The binder, a nanobody, covers a patch of helix and loop on a gp16 family protein from Photobacterium damselae, where leucines and aromatic rings lie beside charged side chains. All structures and outcomes here are computed, and none is measured.

Target sequence: MNKHLQLVQIAKRDLNMDDDIYRDLLQRVTGKRSAKGLSNLKLSKVLDEMKRLGFKPKPRKRLSPPSSEKVQVEEIKVIRAIWITMYKQGFVQDGSENALDSYVRRMTSKLNKGQGIARVTWLNYRYAPMVLESLKQWHRRVMIEDLIKRKLWAPDLEVLAKQTAYHKIVEEYEYLLANLVKPQKPIQ

Starting nanobody: QVQLQESGGGLVQSGGSLRLSCAASRNVSSILQAGWYRQAPGNQRELVASILHSGSTYYVDSVKGRFTISRDIAENTVYLQMNSLNPEDTAVYYCKGLVKRRGDVGWYWGKGTQVTVSS

In silico complex, binder last:
């Protein structure tokens, strides 16, 4: 996705800008009511105006290291991937490896005289599957709770959520959110 | 307003089969999730089977192995194949779906179709 367009979308969300107000801003600044096909120069002008309206861009936190780092067990790659996914979905506020290490320490807190395992990369073949399963259960729970809040999951289907494989729940969550349509209120 | 319409109900002898269809109206772009429910006289409406976008299915124990939920995405239709029917399966069968229309995503019920299984 275009970085300029991503920042404009973040700014719209951060400003709680209604769609009609947003489209009026686009019309005023660029001559179009849609961001589709706008040049990076025009998108930069839109972003400048949004900054004038109070948008304060923040640097994104650094994500967990890329999968190219060598690890002892393959489950660590999956743990990192889930952590990044949860960050992108908004369930985890800090997508950094330091935050993941803190989660790992908590999940392994009975080990090493109560200190736990300090880094995700130090998980061995015994403990990596345990941490992975804990993370999957947490991720499953927050996805289903979010779908219920959005009225995209009926409460009487709770048993289906419990019986469905983790990767299928992830697929379902992403699919349903891709189909989310939010009514836009008129500008008052 | 009817967004989902059931068909395929009727009278069948014990041991017989029926195939129920739940067709979306023309203003529905997709059925995102779906389920079949049934209500016998004097009872509450109960879930029978459901299907997710991913293809995962659920069946209540009393129909497991006899009923199959499926869908045809191109025809925007959900099916319930009911085999080895017995008189306890007699009920009004309802389709419930998470439906995408222009400007709306929401849960809708069909009107129901009667299934009667004679001994």
């Amino acid at each position: 996705m275009n970085k300029h367009l991503q920042l404009v979308q973040i700014a719209k969300r951060d400003l709680n800008m209604d769609d009609d107000i947003y489209r009026d801003l686009l019309q005023r600044v660029t001559g179009k009511r849609s961001a589709k096909g706008l040049s990076n120069l025009k998108l930069s002008k839109v972003l400048d105006e949004m900054k004038r309206l109070g948008f304060k861009p923040k640097p994104r936190k650094r994500l967990s290291p890329p999968s190219s780092e060598k690890v002892q067990v393959e489950e660590i790659k999956v743990i990192r991937a889930i952590w990044i996914t949860m960050y992108k979905q908004g369930f985890v506020q800090d997508g950094s490896e330091n935050a993941l290490d803190s989660y790992v320490r908590r999940m392994t807190s009975k080990l090493n005289k109560g200190q736990g395992i300090a880094r995700v990369t130090w998980l061995n073949y015994r403990y990596a599957p345990m941490v992975l399963e804990s993370l999957k259960q947490w991720h499953r729970r927050v996805m289903i709770e979010d779908l219920i809040k959005r009225k995209l999951w009926a409460p009487d289907l709770e048993v289906l959520a419990k019986q469905t494989a983790y990767h299928k729940i992830v697929e379902e969550y992403e699919y349903l959110l891709a189909n989310l349509v939010k009514p836009q209120k008129p500008i008052q | 307003q009817v967004q989902l319409q059931e068909s395929g109900g009727g009278l069948v002898q014990s041991g017989g089969s029926l195939r129920l269809s739940c067709a979306a109206s023309r203003n529905v772009s997709s059925i995102l999730q779906a389920g079949w429910y049934r209500q016998a006289p004097g009872n509450q409406r109960e879930l029978v089977a459901s299907i997710l976008h991913s293809g995962s299915t659920y069946y209540v124990d009393s129909v497991k192995g006899r009923f199959t939920i499926s869908r045809d995405i191109a025809e925007n239709t959900v099916y319930l194949q009911m085999n080895s029917l017995n008189p306890e399966d007699t009920a009004v069968y309802y389709c419930k779906g998470l439906v995408k229309r222009r400007g709306d995503v929401g849960w809708y019920w069909g009107k129901g179709t009667q299934v009667t299984v004679s001994s």

Numbering is sequential along each chain and follows no antibody scheme. Residues numbered below 120 here are the binder's, and those above 150 are the target's. Each candidate is compared with the baseline, the best design up to that point.

## Candidate 1

The predicted affinity of the Leu32Pro/Gly103Asp variant, set against the starting design, comes out ahead. In CDR1, proline keeps leucine's contacts with Tyr175 and Leu176 and trades Asn179 for Leu180. In CDR3, Asp103 forms a backbone hydrogen bond to Lys182 that glycine lacked. Lys100 loses its hydrogen bond to Asn179, while Leu98 and Val105 reach Leu180, so better burial of that leucine may contribute. Both substitutions enter the baseline.

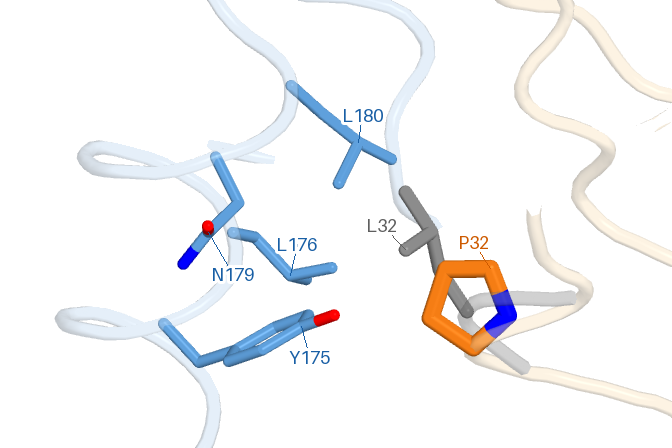
Leu32Pro beside Tyr175, Leu176, Asn179 and Leu180, with the old side chain gray, the new one orange and target residues blue. The close-ups each come from a single predicted structure, whose polar contacts are dashed; the text counts only contacts that most of the models share.

## Candidate 2

For predicted binding, Leu52Asn with Ser54Pro, both in CDR2, is strongly detrimental. Asn52 hydrogen bonds to Thr164 and Glu172 but gives up leucine's contact with Trp153. Proline has neither a backbone NH nor a hydroxyl, so serine's hydrogen bonds to Glu172 disappear, and that of His53 goes too. The new polar contacts apparently cannot repay these losses.

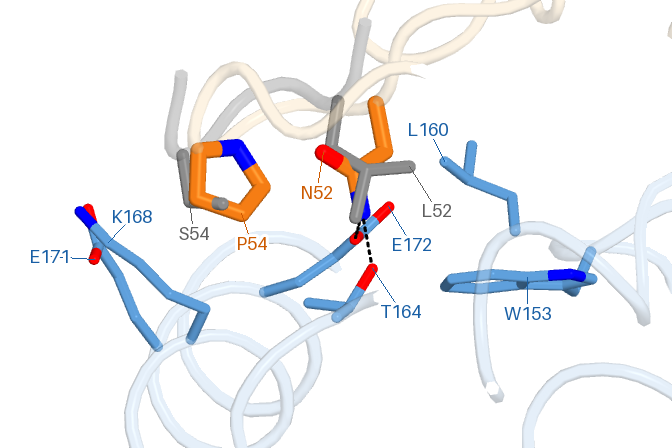
Leu52Asn and Ser54Pro near Trp153, Thr164 and Glu172.

## Candidate 3

The Pro32Trp/Gln33His variant, built from the baseline, is predicted to be much the weaker binder. Trp32 gains Asn179 but leaves Tyr175. His33 retains glutamine's hydrogen bond to Glu172 but touches Leu176 instead of Trp153. CDR1 thus loses contact with both aromatic rings, a plausible cost.

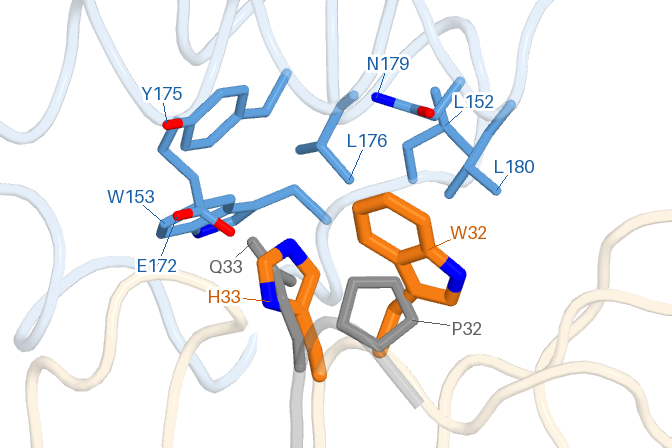
Pro32Trp and Gln33His near Trp153, Glu172, Tyr175 and Leu176.

## Candidate 4

The modelled affinity of Ser56Phe/Asp103Ser falls behind the baseline. Phenylalanine lies against Gln163 and Thr164, where the CDR2 serine only grazed the target. Ser103 drops the bond to Lys182, Val105 leaves Leu180, and framework Tyr37 loses its packing against Asp156. These losses may outweigh a ring placed on polar surface.

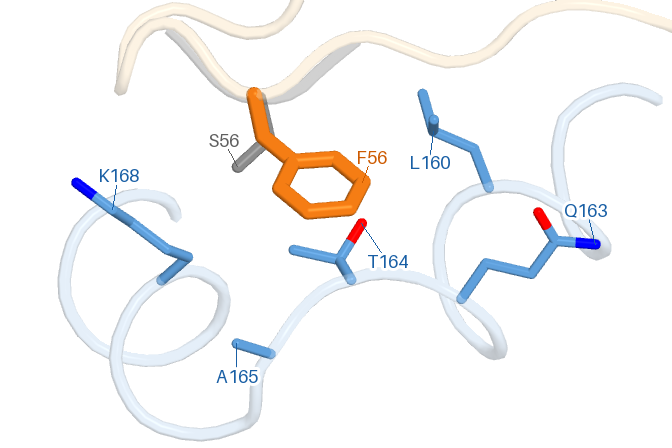
Ser56Phe beside Gln163 and Thr164.

## Candidate 5

Gln33Gly with Leu52Asp is computed to harm binding severely. Glycine removes glutamine's contacts with Trp153 and Glu172. Asp52 forms a salt bridge with Lys168, but leaves Trp153 and Leu160 and brings negative charge near Glu172, probably causing repulsion. The nanobody repositions, and the backbone bonds from His53 and Ser54 to Glu172 break.

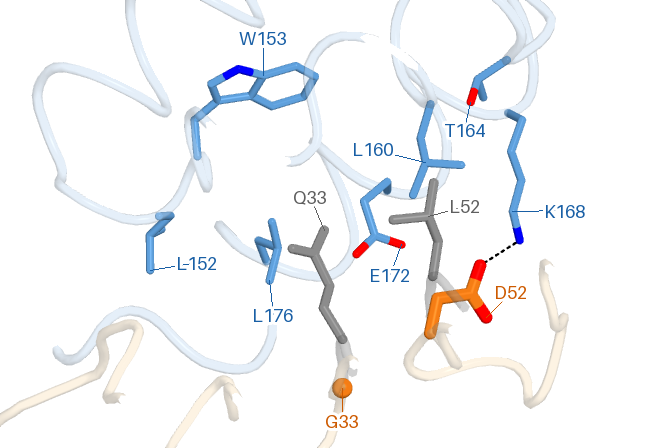
Gln33Gly and Leu52Asp near Trp153, Lys168 and Glu172.

## Candidate 6

Derived from the baseline, Leu52Thr/Ser54Lys is expected to bind far more weakly. The shorter Thr52 touches Leu160 and Glu172 but misses Trp153. Lys54 rests against Glu171 and keeps the backbone bond to Glu172, while the hydroxyl's bond is lost. A charge complementary to these glutamates seems insufficient compensation.

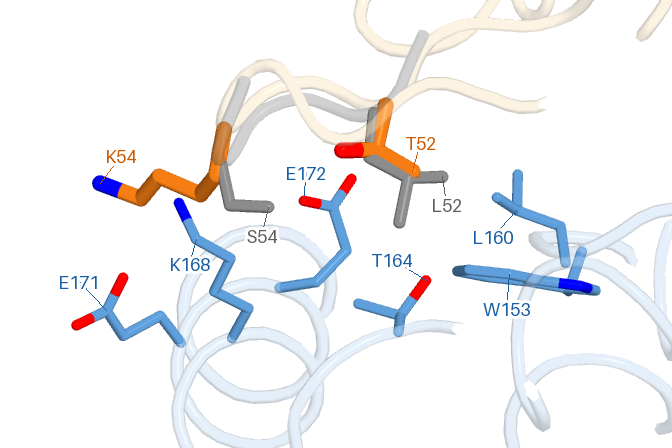
Leu52Thr and Ser54Lys near Trp153, Glu171 and Glu172.

## Candidate 7

In predicted affinity, His53Arg/Gly106Glu comes out far behind the baseline. In CDR2, Arg53 reproduces histidine's backbone bond to Glu172 and its contact with Tyr175. Position 106, in CDR3, makes no lasting contact as either residue. The cost may be indirect, since Pro32 and Leu98 leave Leu180 and Ser54 loses its side-chain bond to Glu172.

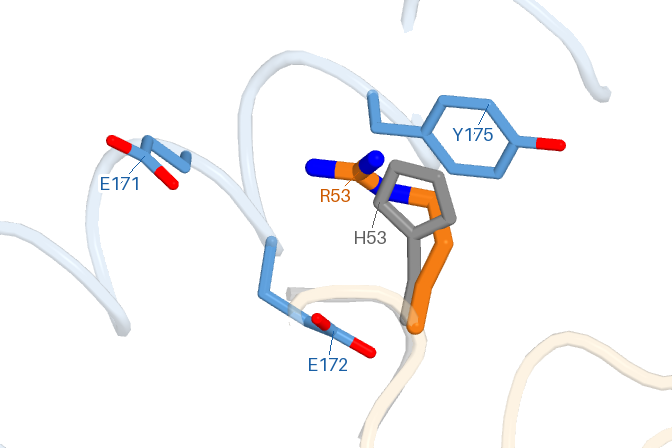
His53Arg beside Glu172 and Tyr175.

## Candidate 8

For modelled binding, Ser54Thr with Lys96Arg is beneficial. Threonine preserves serine's backbone and hydroxyl bonds to Glu172 and, with its extra methyl group, also fits against Lys168, Glu171 and Glu172. In CDR3, Arg96 maintains lysine's salt bridge with Asp156. Tyr58 loses contact with Val159. The snugger fit at 54 is a plausible source of the gain, though arginine may share in it. Both substitutions join the baseline.

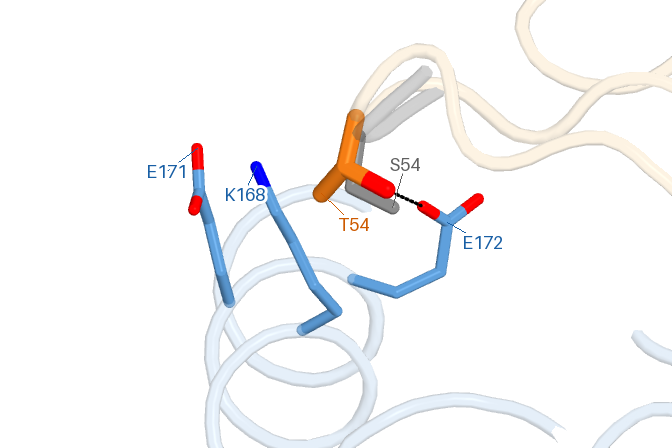
Ser54Thr beside Lys168, Glu171 and Glu172.

## Candidate 9

Built on this new baseline, His53Phe/Ser56Gln is the weaker binder in the prediction. Phe53 holds histidine's contacts with Glu172 and Tyr175, and Gln56 meets Thr164 more fully than serine did. The contacts do not explain the decline.

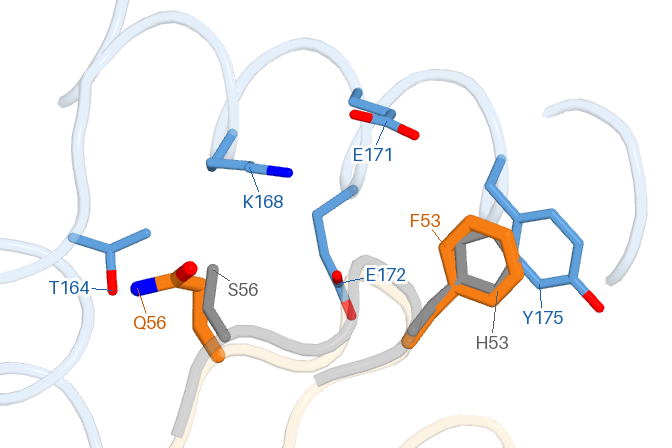
His53Phe and Ser56Gln near Thr164, Glu172 and Tyr175.

## Candidate 10

The computed affinity of His53Leu/Leu98Trp is far below the baseline's. The complex cannot be modelled reliably, so the new contacts are unknown. His53 had engaged Glu172 and Tyr175, and Leu98 had touched Leu152 and Leu180. Tryptophan may be too bulky for that CDR3 position, but either substitution could be responsible.

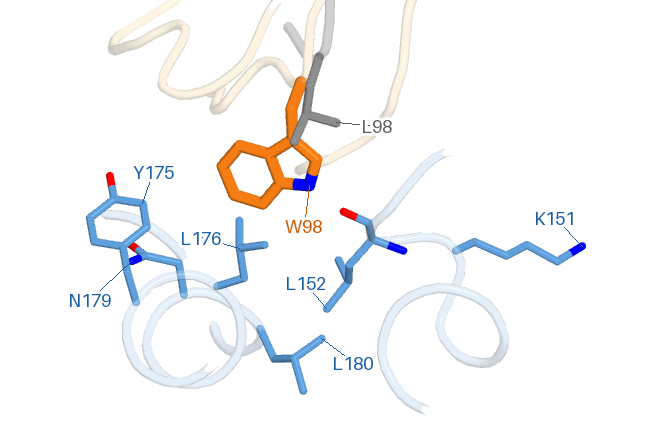
Leu98Trp near Leu152 and Leu180.

## Candidate 11

Pro32Tyr with Thr54Lys is detrimental to predicted binding. Tyr32 adds Leu176 and Asn179 to proline's contacts. Lys54 keeps Glu171 and the backbone bond to Glu172, but loses threonine's hydroxyl bond and its contact with Lys168. Tyr58 also leaves Gln163. As in candidate 6, the missing hydroxyl may matter.

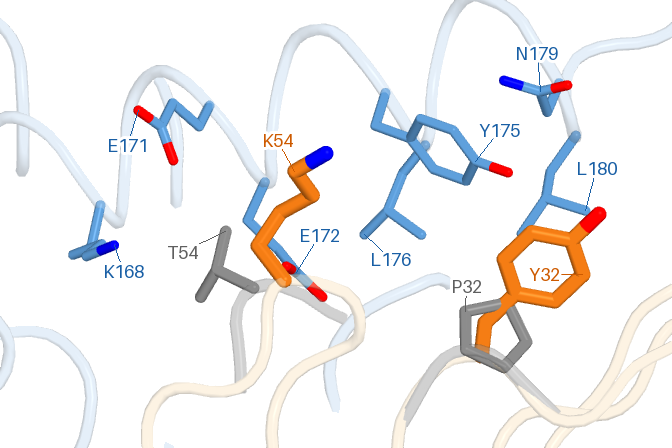
Pro32Tyr and Thr54Lys near Lys168, Glu172, Tyr175 and Leu180.

## Candidate 12

Made from the baseline, Pro32Ile/Leu52Glu is predicted to be a far weaker binder. No dependable binding arrangement emerges. Pro32 had rested against Tyr175 and Leu180, and Leu52 against Trp153 and Glu172. Repulsion between Glu52 and Glu172 would fit the aspartate result, but remains a conjecture.

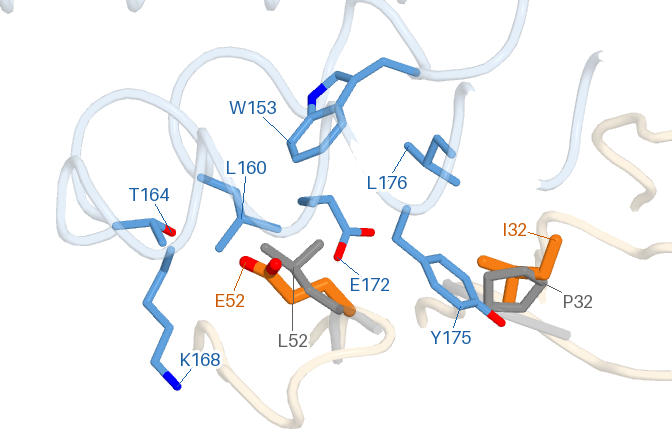
Pro32Ile and Leu52Glu near Trp153, Glu172 and Tyr175.

## Candidate 13

The expected affinity of Ser50Leu/His53Ile trails the baseline. In CDR2, Leu50 reaches Leu157, whereas serine only brushed Leu160. Ile53 keeps histidine's contacts and lies closer against Glu172. Framework Leu47 gains Leu160 and Val105 gains Leu152, but Pro32 leaves Tyr175, Thr54 leaves Lys168 and Tyr58 leaves Gln163. The added hydrophobic contact may come at the expense of fit along the helices.

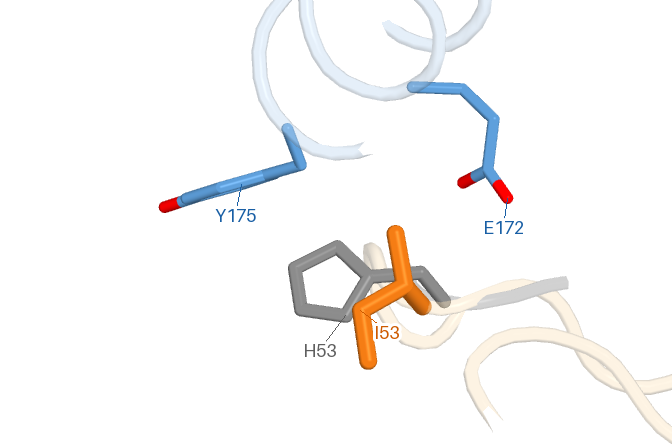
His53Ile beside Glu172 and Tyr175.

## Candidate 14

For binding as modelled, Tyr58Lys with Asp103Trp is unfavorable. In CDR2, lysine touches Leu160 and Gln163 as tyrosine did, though perhaps less effectively than a ring. Trp103 spreads over Pro183, Gln184 and Lys185, whereas aspartate only skims Lys182 in this baseline. Val105 gains Leu152, but Pro32 loses Tyr175. Reaching toward the target's tail apparently does not offset the other changes.

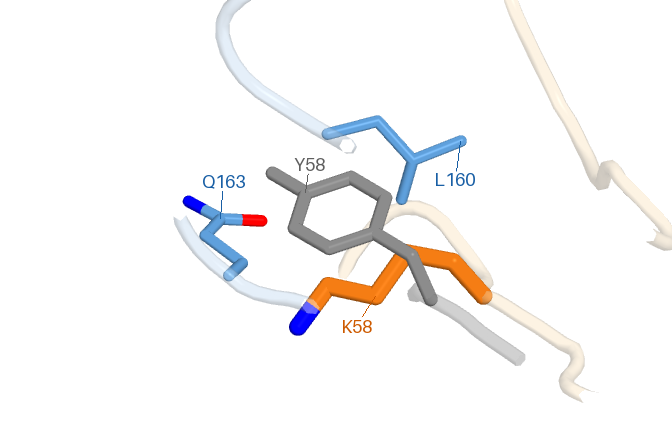
Tyr58Lys beside Leu160 and Gln163.

## Candidate 15

The Leu52Phe/Ser56Arg variant of the baseline is computed to be much the weaker binder. Phe52 retains Trp153 and Glu172 and adds Leu160, while Arg56 hydrogen bonds to the backbone of Gln163, a bond serine lacked. However, Thr54 loses Lys168 and its hydroxyl bond to Glu172, and Tyr58 loses Gln163. The larger side chains may crowd CDR2 out of position.

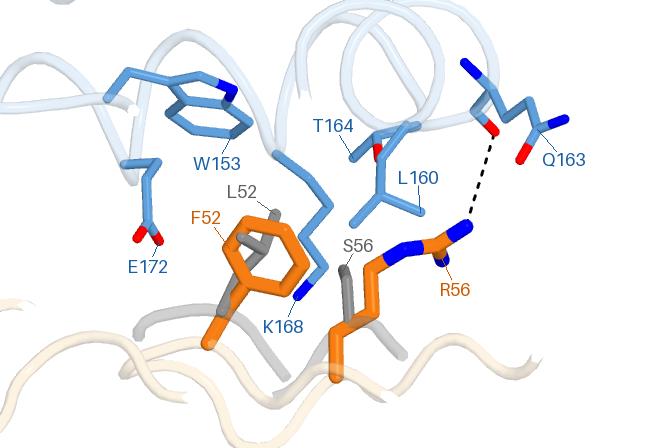
Leu52Phe and Ser56Arg near Trp153, Leu160, Gln163 and Glu172.

## Final design and target preferences

The best design is candidate 8, which carries Leu32Pro, Ser54Thr, Lys96Arg and Gly103Asp. It has a confidently modelled interface and is predicted to bind far better than the starting nanobody.

Final sequence: QVQLQESGGGLVQSGGSLRLSCAASRNVSSIPQAGWYRQAPGNQRELVASILHTGSTYYVDSVKGRFTISRDIAENTVYLQMNSLNPEDTAVYYCRGLVKRRDDVGWYWGKGTQVTVSS

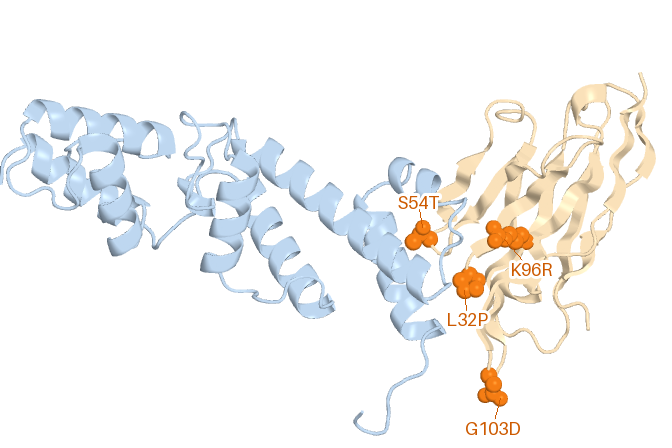
The final complex, with the target pale blue, the binder pale orange and side chains that differ from the start as orange spheres.

Because substitutions come in pairs, preferences at single positions are inferences. The predictions favor a binder that surrounds the target's Glu172 with hydrogen bonds from Gln33, the backbone at 53 and 54, and a small hydroxyl side chain at 54, with threonine in the best design. They also favor moderately sized nonpolar side chains nearby: Leu52 against Trp153, Pro32 against Tyr175 and Leu180, and Leu98 and Val105 against Leu180. His53 lies against Tyr175, Tyr58 covers Leu160 and Gln163, and Trp107 covers Leu152 to Ala154. The target's Asp156 pairs with a positive charge at 96 and a hydrogen bond from Tyr37.

The predictions disfavor polar, acidic or aromatic replacements for Leu52, loss of the hydroxyl at 54, large rings at 32, larger side chains at 56 and every tested replacement of His53. Extra contacts generally do not pay when they come with a looser hold on Glu172 or the hydrophobic surface around it.